Designing a nanobody against a bacterial HEPN domain-containing protein

A protein surface built from helices and loops, with oily side chains lying among polar and charged ones, poses a double problem. A binder gains by covering the oily parts, but it pays for each polar group that it takes out of water and leaves without a partner. Here that surface belongs to a bacterial HEPN domain-containing protein, and the binder is a 121-residue nanobody with three binding loops, CDR1, CDR2 and CDR3. All structures and binding effects below come from computation, with nothing measured.

The target sequence is: MKEDDIRILIQYRMEQADTALADAKFLIDGQRSPQSIVNRSYYAMFYAALALLQCQTKTPSKHTGVISLFDTEFVLKGVFPKELSKNFHKAFELRQKSDYRVMKKISAEQALDTWRKAREFVVALKNHVPP

The starting nanobody is: QVQLQESGGGLVQAGGSLRLSCTYSGQTSNIAAFGWFRQAPGKERETVATISVLFGWTQYADAVKGRFTISRDNAKDTVYLEMNSLKPEDTAVYYCASINYYSPPGEYDNWGQGTQVTVSS

Co-folded model of the target and the binder:
Amino acid sequence: MKEDDIRILIQYRMEQADTALADAKFLIDGQRSPQSIVNRSYYAMFYAALALLQCQTKTPSKHTGVISLFDTEFVLKGVFPKELSKNFHKAFELRQKSDYRVMKKISAEQALDTWRKAREFVVALKNHVPP
Amino acid sequence: QVQLQESGGGLVQAGGSLRLSCTYSGQTSNIAAFGWFRQAPGKERETVATISVLFGWTQYADAVKGRFTISRDNAKDTVYLEMNSLKPEDTAVYYCASINYYSPPGEYDNWGQGTQVTVSS
Repeated sequence: MKEDDIRILIQYRMEQADTALADAKFLIDGQRSPQSIVNRSYYAMFYAALALLQCQTKTPSKHTGVISLFDTEFVLKGVFPKELSKNFHKAFELRQKSDYRVMKKISAEQALDTWRKAREFVVALKNHVPP
Repeated sequence: QVQLQESGGGLVQAGGSLRLSCTYSGQTSNIAAFGWFRQAPGKERETVATISVLFGWTQYADAVKGRFTISRDNAKDTVYLEMNSLKPEDTAVYYCASINYYSPPGEYDNWGQGTQVTVSS
């Protein structure tokens, strides 16, 4: 894949991250389901992480592959602080519990916190791939 | 705090070449990218070239594409700007800058004092 094609793909993934953040904000403003807000916030993080992995020509096919590679390729190597990994894992866990449902409902407060963490996550990753 | 120090500026004939260096030190573990910027008298400062720390991806202003090359030697904590085929319109003070991963995108946080490049006809 040519360098220009890779940059177009990365830009597309970052646009997907931005769209997911905006969707989550729309849901927050409309006082919609915390589960939906967490879902969109998680996908914002997912798309941003995928963008960076695709800079390394990695294309994991599973969510756990994206999260695992983000940790091993960036966090363990000191590129990002452990806090970003914790936030990514927490969002994934909250999304999983929402899908399995049952135990505890996600509170509006947890959903808002997840969205704020997702914004920080996306900003941090974007600064490593300037336009 | 990040400290940036430019060197290598000077006077050069049109068509000539020059290599700028920017050494960096201090709390550099949070830096996401470096850039070279320039400001000619009476003009706004403009981006010349940027390089991402993680991927080594480069971006260039249209006016310098194919003539300038940004690079980084992490072992020497130095960013370079190789300038070839210089033109009188490249005359400016050149600044090195860096952006931390947590900063607003495009808002470079740390700046050197600049080095003068003068290209004579």

Residues are numbered sequentially along each chain, without an antibody numbering scheme. Each candidate makes one or two replacements in the incumbent, the best binder so far, and is compared with it. The starting nanobody is the first incumbent, and the model cannot place it on the target with confidence.

1. S103V exchanges a small polar serine in CDR3 for a branched, nonpolar valine. With the starting pose uncertain, S103 has no assignable partner. In this model, S103V appears to leave the binder worse at binding the target. The candidate has no reliable pose either, so contacts cannot explain the loss, and the serine stays.

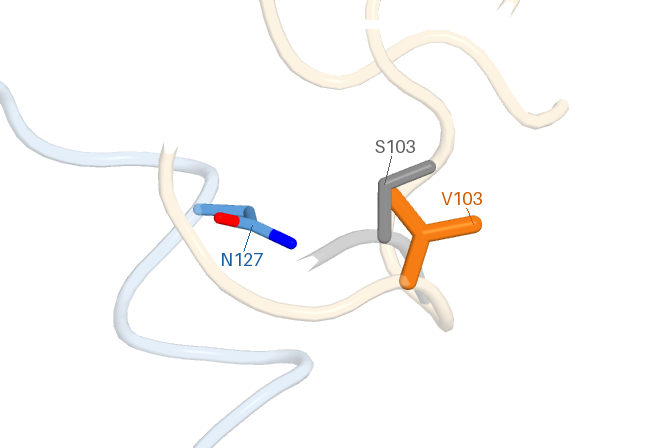
Binder replacement S103V is shown beside target N127, with the old side chain gray, the new one orange and target residues blue, as in all the close-ups. Here and below, any dashes link polar atoms that lie close in one sampled model; the text goes by what most predictions agree on, which may be fewer bonds.

2. S52D puts a negative charge into CDR2, in place of a serine whose contacts are unknown. The predicted binding outcome, with the incumbent as the point of comparison, is a loss. No dependable pose emerges, and the replacement is dropped. A carboxylate is costly to remove from water, which is one possible reason.

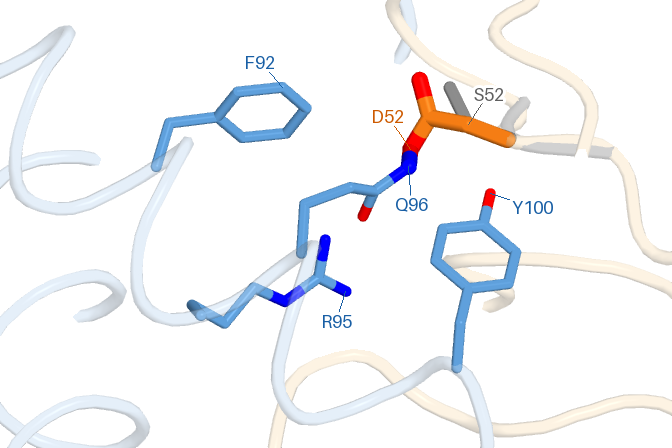
S52D is shown with target F92, R95, Q96 and Y100, the old binder laid onto the new pose.

3. I31D makes a nonpolar CDR1 residue acidic, while F55W enlarges an aromatic ring in CDR2. Neither original residue can be located against the target. When the pair is introduced into the incumbent, predicted binding is weakened. The placement stays uncertain and the two effects cannot be separated, so both replacements are set aside without an explanation.

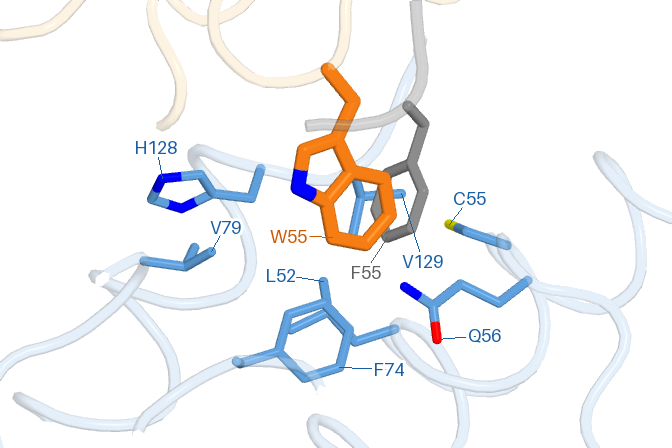
F55W is shown among target L52, C55, Q56, F74, V79, H128 and V129.

4. I99S and P105F both alter CDR3, trading an isoleucine for a small hydroxyl side chain and a rigid proline for an aromatic one. The old residues have no established contacts. This variant is predicted to be affinity-lowering. It gives no trustworthy structure from which to read a cause, and the incumbent stands.

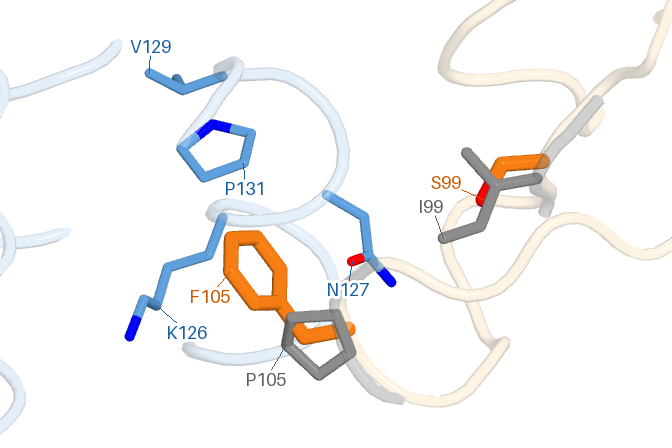
P105F and I99S are shown near target K126, N127, V129 and P131.

5. Y101W swaps a CDR3 phenol, whose partners are undetermined, for the larger indole ring. In this model, the replacement appears to make the nanobody a poorer binder, and it is discarded. The pose remains unresolved. Keeping a residue aromatic does not keep its shape or hydrogen bonding, and either difference might matter.

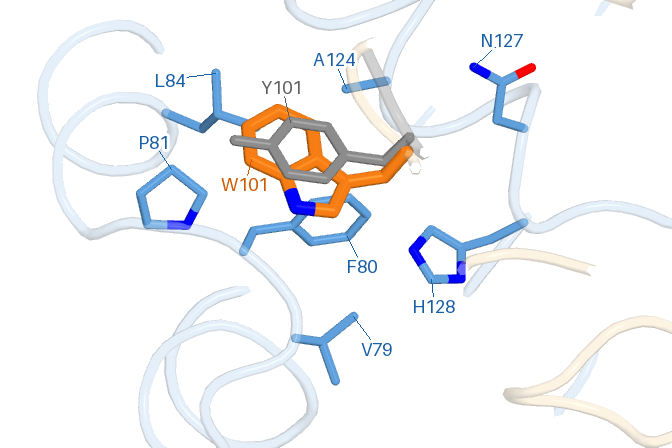
Y101W is shown with target V79, F80, P81, L84, A124, N127 and H128.

6. S52N returns to the unplaced CDR2 serine with a neutral amide. Against the incumbent, the computed outcome is a loss, again without a usable pose, and S52 is retained. Since asparagine and aspartate both lose, charge alone is an unlikely explanation. Their shared size and shape may be the difficulty.

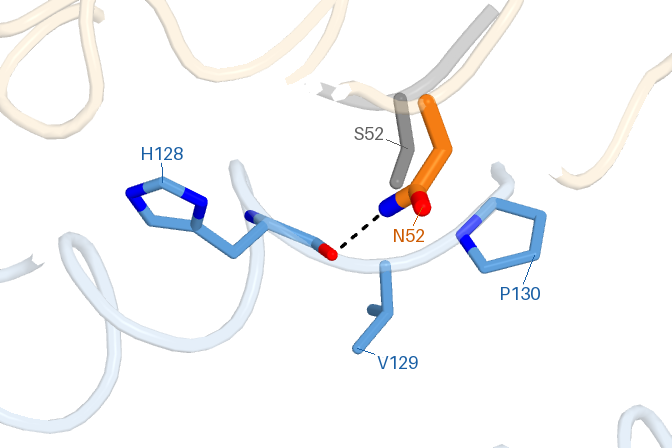
S52N is shown next to target H128, V129 and P130.

7. S103W places the largest aromatic side chain in CDR3, where the serine has no defined contact. When it is introduced into the incumbent, modelled binding is weakened, and it is not kept. There is no firm interface to inspect. In the starting background, serine is thus preferred to both nonpolar alternatives.

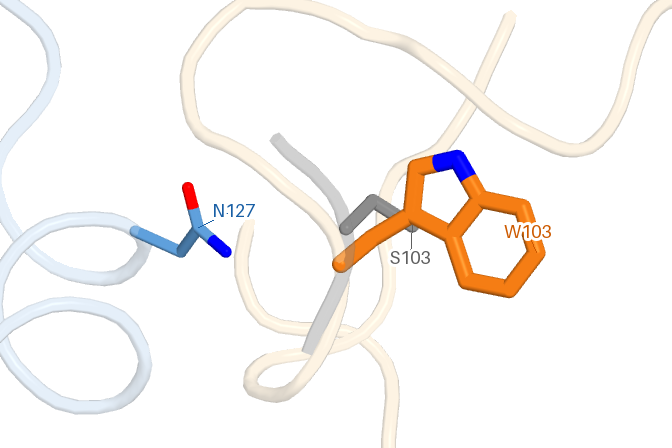
S103W is shown beside target N127.

8. P105T replaces the CDR3 proline, also without known partners, by a small polar residue. The variant is computed to be affinity-lowering, so the starting nanobody remains the incumbent. Its placement is unsettled too. Proline restricts the backbone and may help shape this loop, an inference consistent with both candidates that remove it.

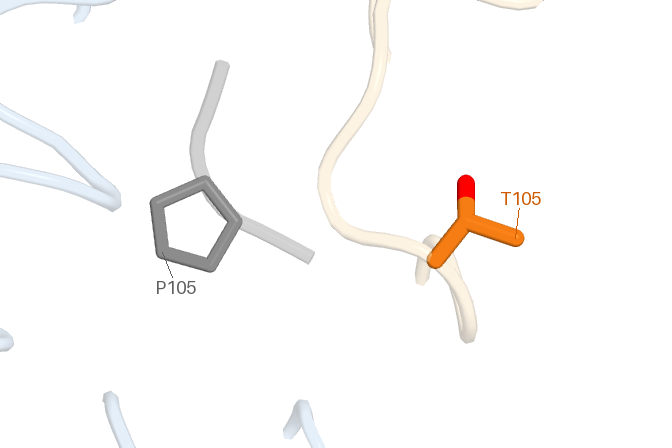
P105T is shown with the old binder laid onto the new pose and no target residue close enough to draw.

9. N30Y brings an aromatic ring into CDR1, and I99R brings a long, positively charged side chain into CDR3. Neither old residue has contacts that can be trusted. In this model, the pair appears to leave the binder far better at binding the target, and the candidate becomes the incumbent. A well-defined pose now appears, in which binder Y30 lies against the target loop of V79, F80 and P81, while binder R99 rests on target N127 and hydrogen-bonds to it. A ring covering a nonpolar loop and a donor meeting a polar partner plausibly fix the orientation together, though neither replacement can be credited alone.

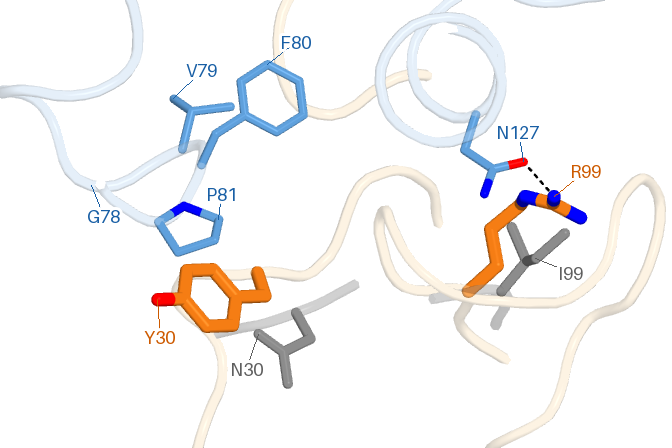
N30Y and I99R are shown with target G78, V79, F80, P81 and N127.

10. L54F in CDR2 is combined with Y101R in CDR3. In the incumbent, L54 nestles against target F74, V79 and H128. Binder Y101 covers target F80, P81 and A124, and its backbone hydrogen-bonds to target N127. The predicted outcome, relative to the incumbent, is a large loss. The pose is no longer well defined, and both replacements are rejected. Arginine probably suits the nonpolar patch poorly, and phenylalanine may crowd the space that leucine fills, but their shares of the damage are unknown.

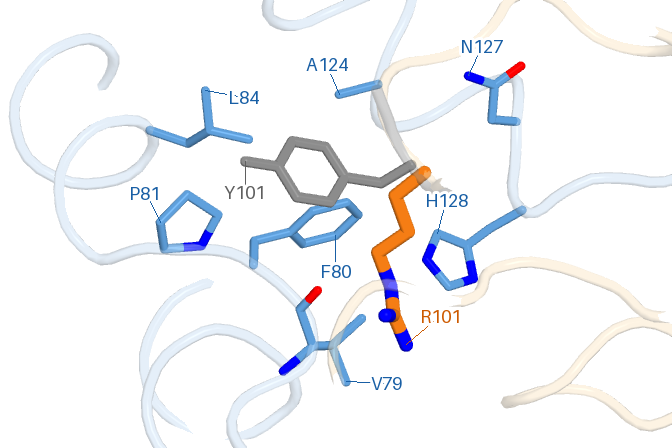
Y101R is shown with target V79, F80, P81, L84, A124, N127 and H128, the variant laid onto the earlier design's pose.

11. A32G removes a methyl group from CDR1, and S103W adds bulk to CDR3. Binder A32 touches target N127 and H128, while the backbone of S103 hydrogen-bonds to that same asparagine. When the two are introduced into the incumbent, predicted binding is greatly weakened. The model loses its confidence in the placement, and neither is carried forward. Tryptophan at 103 also loses on its own in candidate 7, which makes it a suspect, although glycine could contribute by giving up packing and loosening CDR1.

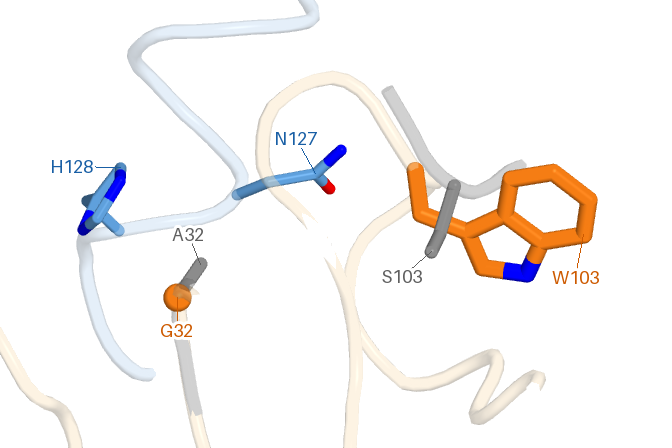
A32G and S103W are shown near target N127 and H128, the variant laid onto the earlier design's pose.

12. F55Y adds a hydroxyl to a CDR2 ring that sits against target L52, C55 and H128. It comes with Y101E, which puts an acid in place of the CDR3 ring covering target F80, P81 and A124. This variant is predicted to be strongly affinity-lowering. No reliable pose survives, and the incumbent is unchanged. Both replacements bring polar groups to largely nonpolar surfaces, so a cost of shedding water is a reasonable inference, with neither one isolated as the cause.

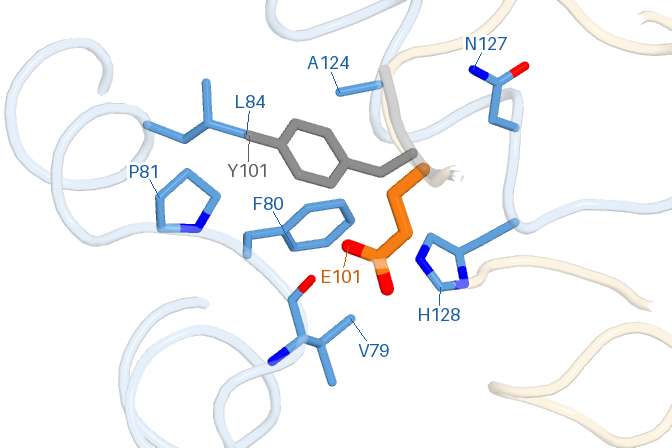
Y101E is shown with target V79, F80, P81, L84, A124, N127 and H128, the variant laid onto the earlier design's pose.

13. T58S trims a methyl group from a CDR2 threonine whose backbone hydrogen-bonds to target R7. In this model, T58S appears to leave the binder better at binding the target, and it joins the incumbent. S58 only grazes R7, and other contacts shift. Binder S29 gains a hydrogen bond to the backbone of target G78, Y30 also meets G78, and binder L54 reaches target L52. Meanwhile binder W57 leaves target C55, and binder Q59 leaves target P130. The benefit probably comes from a reseating of the whole nanobody, since the local contact does not account for it.

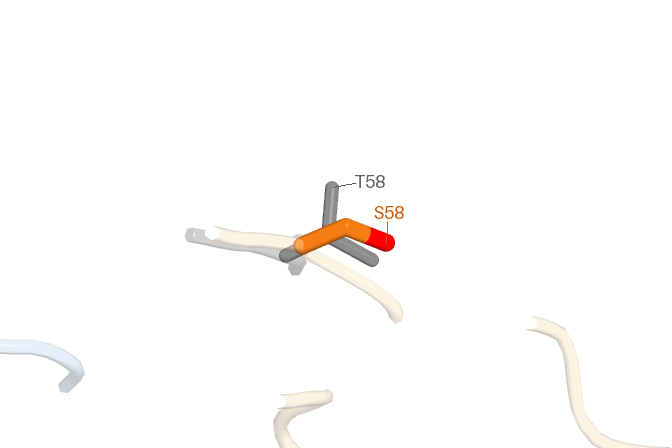
T58S is shown with no target residue near enough to be drawn.

14. L54V shortens the CDR2 leucine, which now contacts target L52, F74 and H128. With the incumbent as the point of comparison, the computed outcome is a large loss, and leucine stays. V54 still meets F74 and H128 but no longer reaches L52. Both side chains are hydrophobic, so reach and shape are the likely issue in this setting, where valine may leave nonpolar space unfilled.

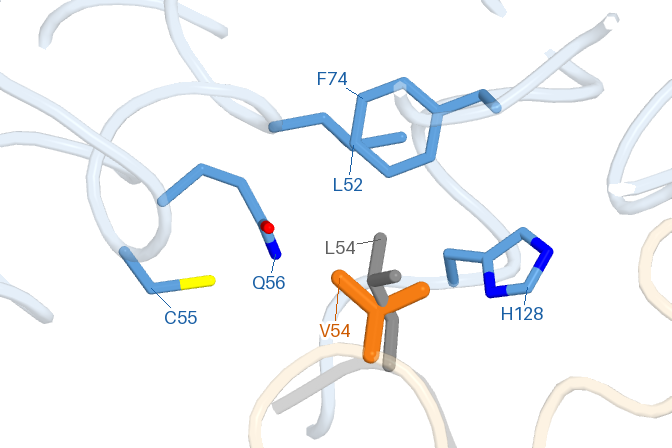
L54V is shown among target L52, C55, Q56, F74 and H128.

15. S103V is tried again, now in a binder whose S103 backbone hydrogen-bonds to target N127. When it is introduced into the incumbent, predicted binding is improved, and the replacement is kept. V103 has only a glancing contact with N127 and the hydrogen bond is gone, but binder P105 now settles against that asparagine. The branched valine may favor a CDR3 shape that presents the proline. The same replacement loses in candidate 1, so its value depends on the surrounding sequence.

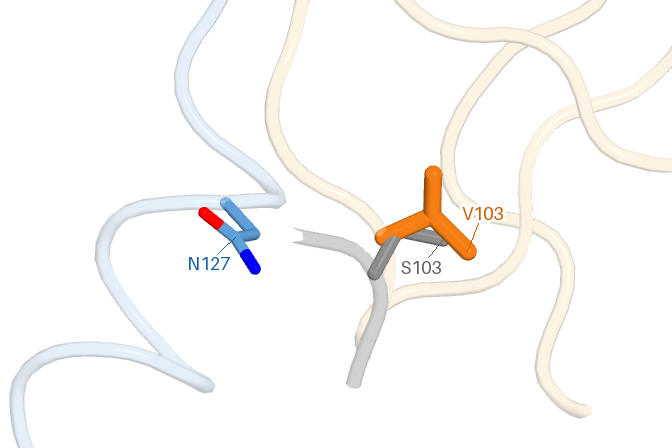
S103V is shown alongside target N127.

16. N100R lengthens a CDR3 side chain and gives it a positive charge. The asparagine has no persistent contact with the target. This variant is predicted to be affinity-enhancing and becomes the incumbent. R100 finds no lasting partner either, and the visible changes are in CDR1. Binder Y30 forms a backbone-to-backbone hydrogen bond with target G78 and leaves target V79, while binder S29 loses its hold on G78. An indirect effect on loop shape or overall charge is possible, but the contacts do not establish a cause.

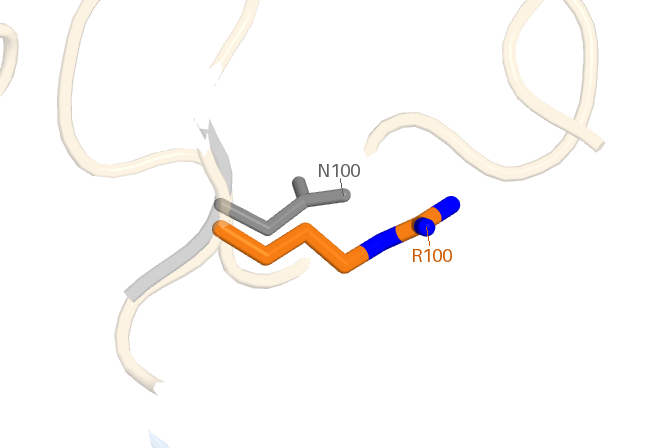
N100R is shown with no target residue within drawing distance.

17. S52G and L54V shrink two CDR2 side chains. Binder S52 rests on target P130, and L54 now lies against target Q56, F74 and H128. In this model, the pair appears to leave the binder no better or worse at binding the target, so the incumbent is retained. G52 has no consistent contact, and V54 touches target V79 and H128. Binder F55 moves from target I10 and P130 to Q56, and binder A32 meets target N127. Binder Y30 regains target V79 but loses its backbone bond to G78. Glycine may let CDR2 rearrange around the valine that is so costly in candidate 14, although the incumbent has also changed since then.

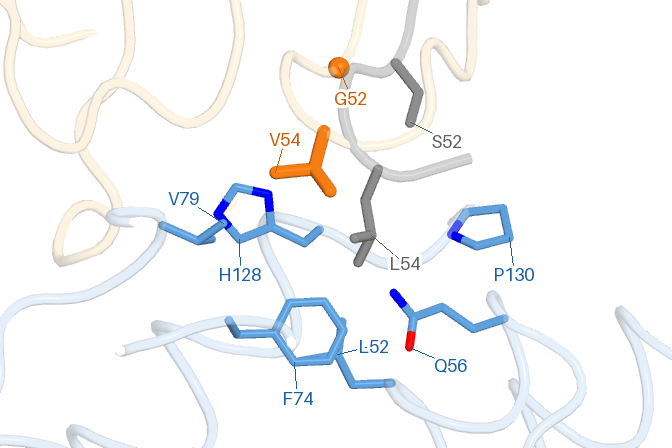
L54V and S52G are shown with target L52, Q56, F74, V79, H128 and P130.

The best design overall is candidate 16, which carries N30Y, T58S, I99R, N100R and S103V. It is predicted to bind far better than the starting nanobody, and its interface is modelled with confidence.

Its sequence is: QVQLQESGGGLVQAGGSLRLSCTYSGQTSYIAAFGWFRQAPGKERETVATISVLFGWSQYADAVKGRFTISRDNAKDTVYLEMNSLKPEDTAVYYCASRRYYVPPGEYDNWGQGTQVTVSS

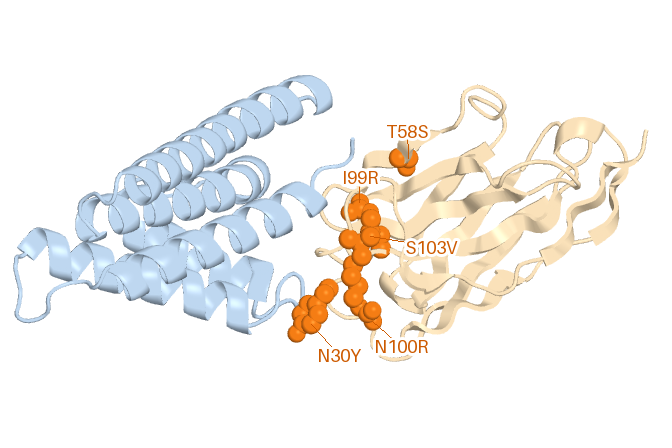
The whole final complex is shown with the target pale blue, the binder pale orange and the side chains that differ from the start as orange spheres.

The predictions favor a binder that covers this target's nonpolar patches with rings and well-fitted aliphatic side chains. Tyrosines at binder positions 30 and 101 share target F80 and P81, with Y101 extending to A124. In CDR2, leucine at 54 meets target Q56, F74 and H128, and phenylalanine at 55 meets target I10, L52 and P130. Binder W57, which is never varied, spans target E3, I6, R7 and P130. The compact binder residues A32, S52 and P105 fit along the target's C-terminal stretch.

The favored polar contacts center on target N127, whose backbone accepts a hydrogen bond from binder R99 and which also bonds to the backbone of binder Y101. Further hydrogen bonds join binder Y30 and Q59 to the backbones of target G78 and P131, respectively. Serine at 58, arginine at 100 and valine at 103 are favored despite little direct contact, probably for how they position their neighbors.

The predictions argue against aspartate or asparagine at 52, tryptophan at 101 or 103, and removal of the proline at 105, though most of that evidence comes from the starting background. They also disfavor shortening L54 on its own and, judging from paired replacements only, putting a charge at 101. What they favor is close nonpolar packing from all three loops, held in register by hydrogen bonds around target N127 and G78.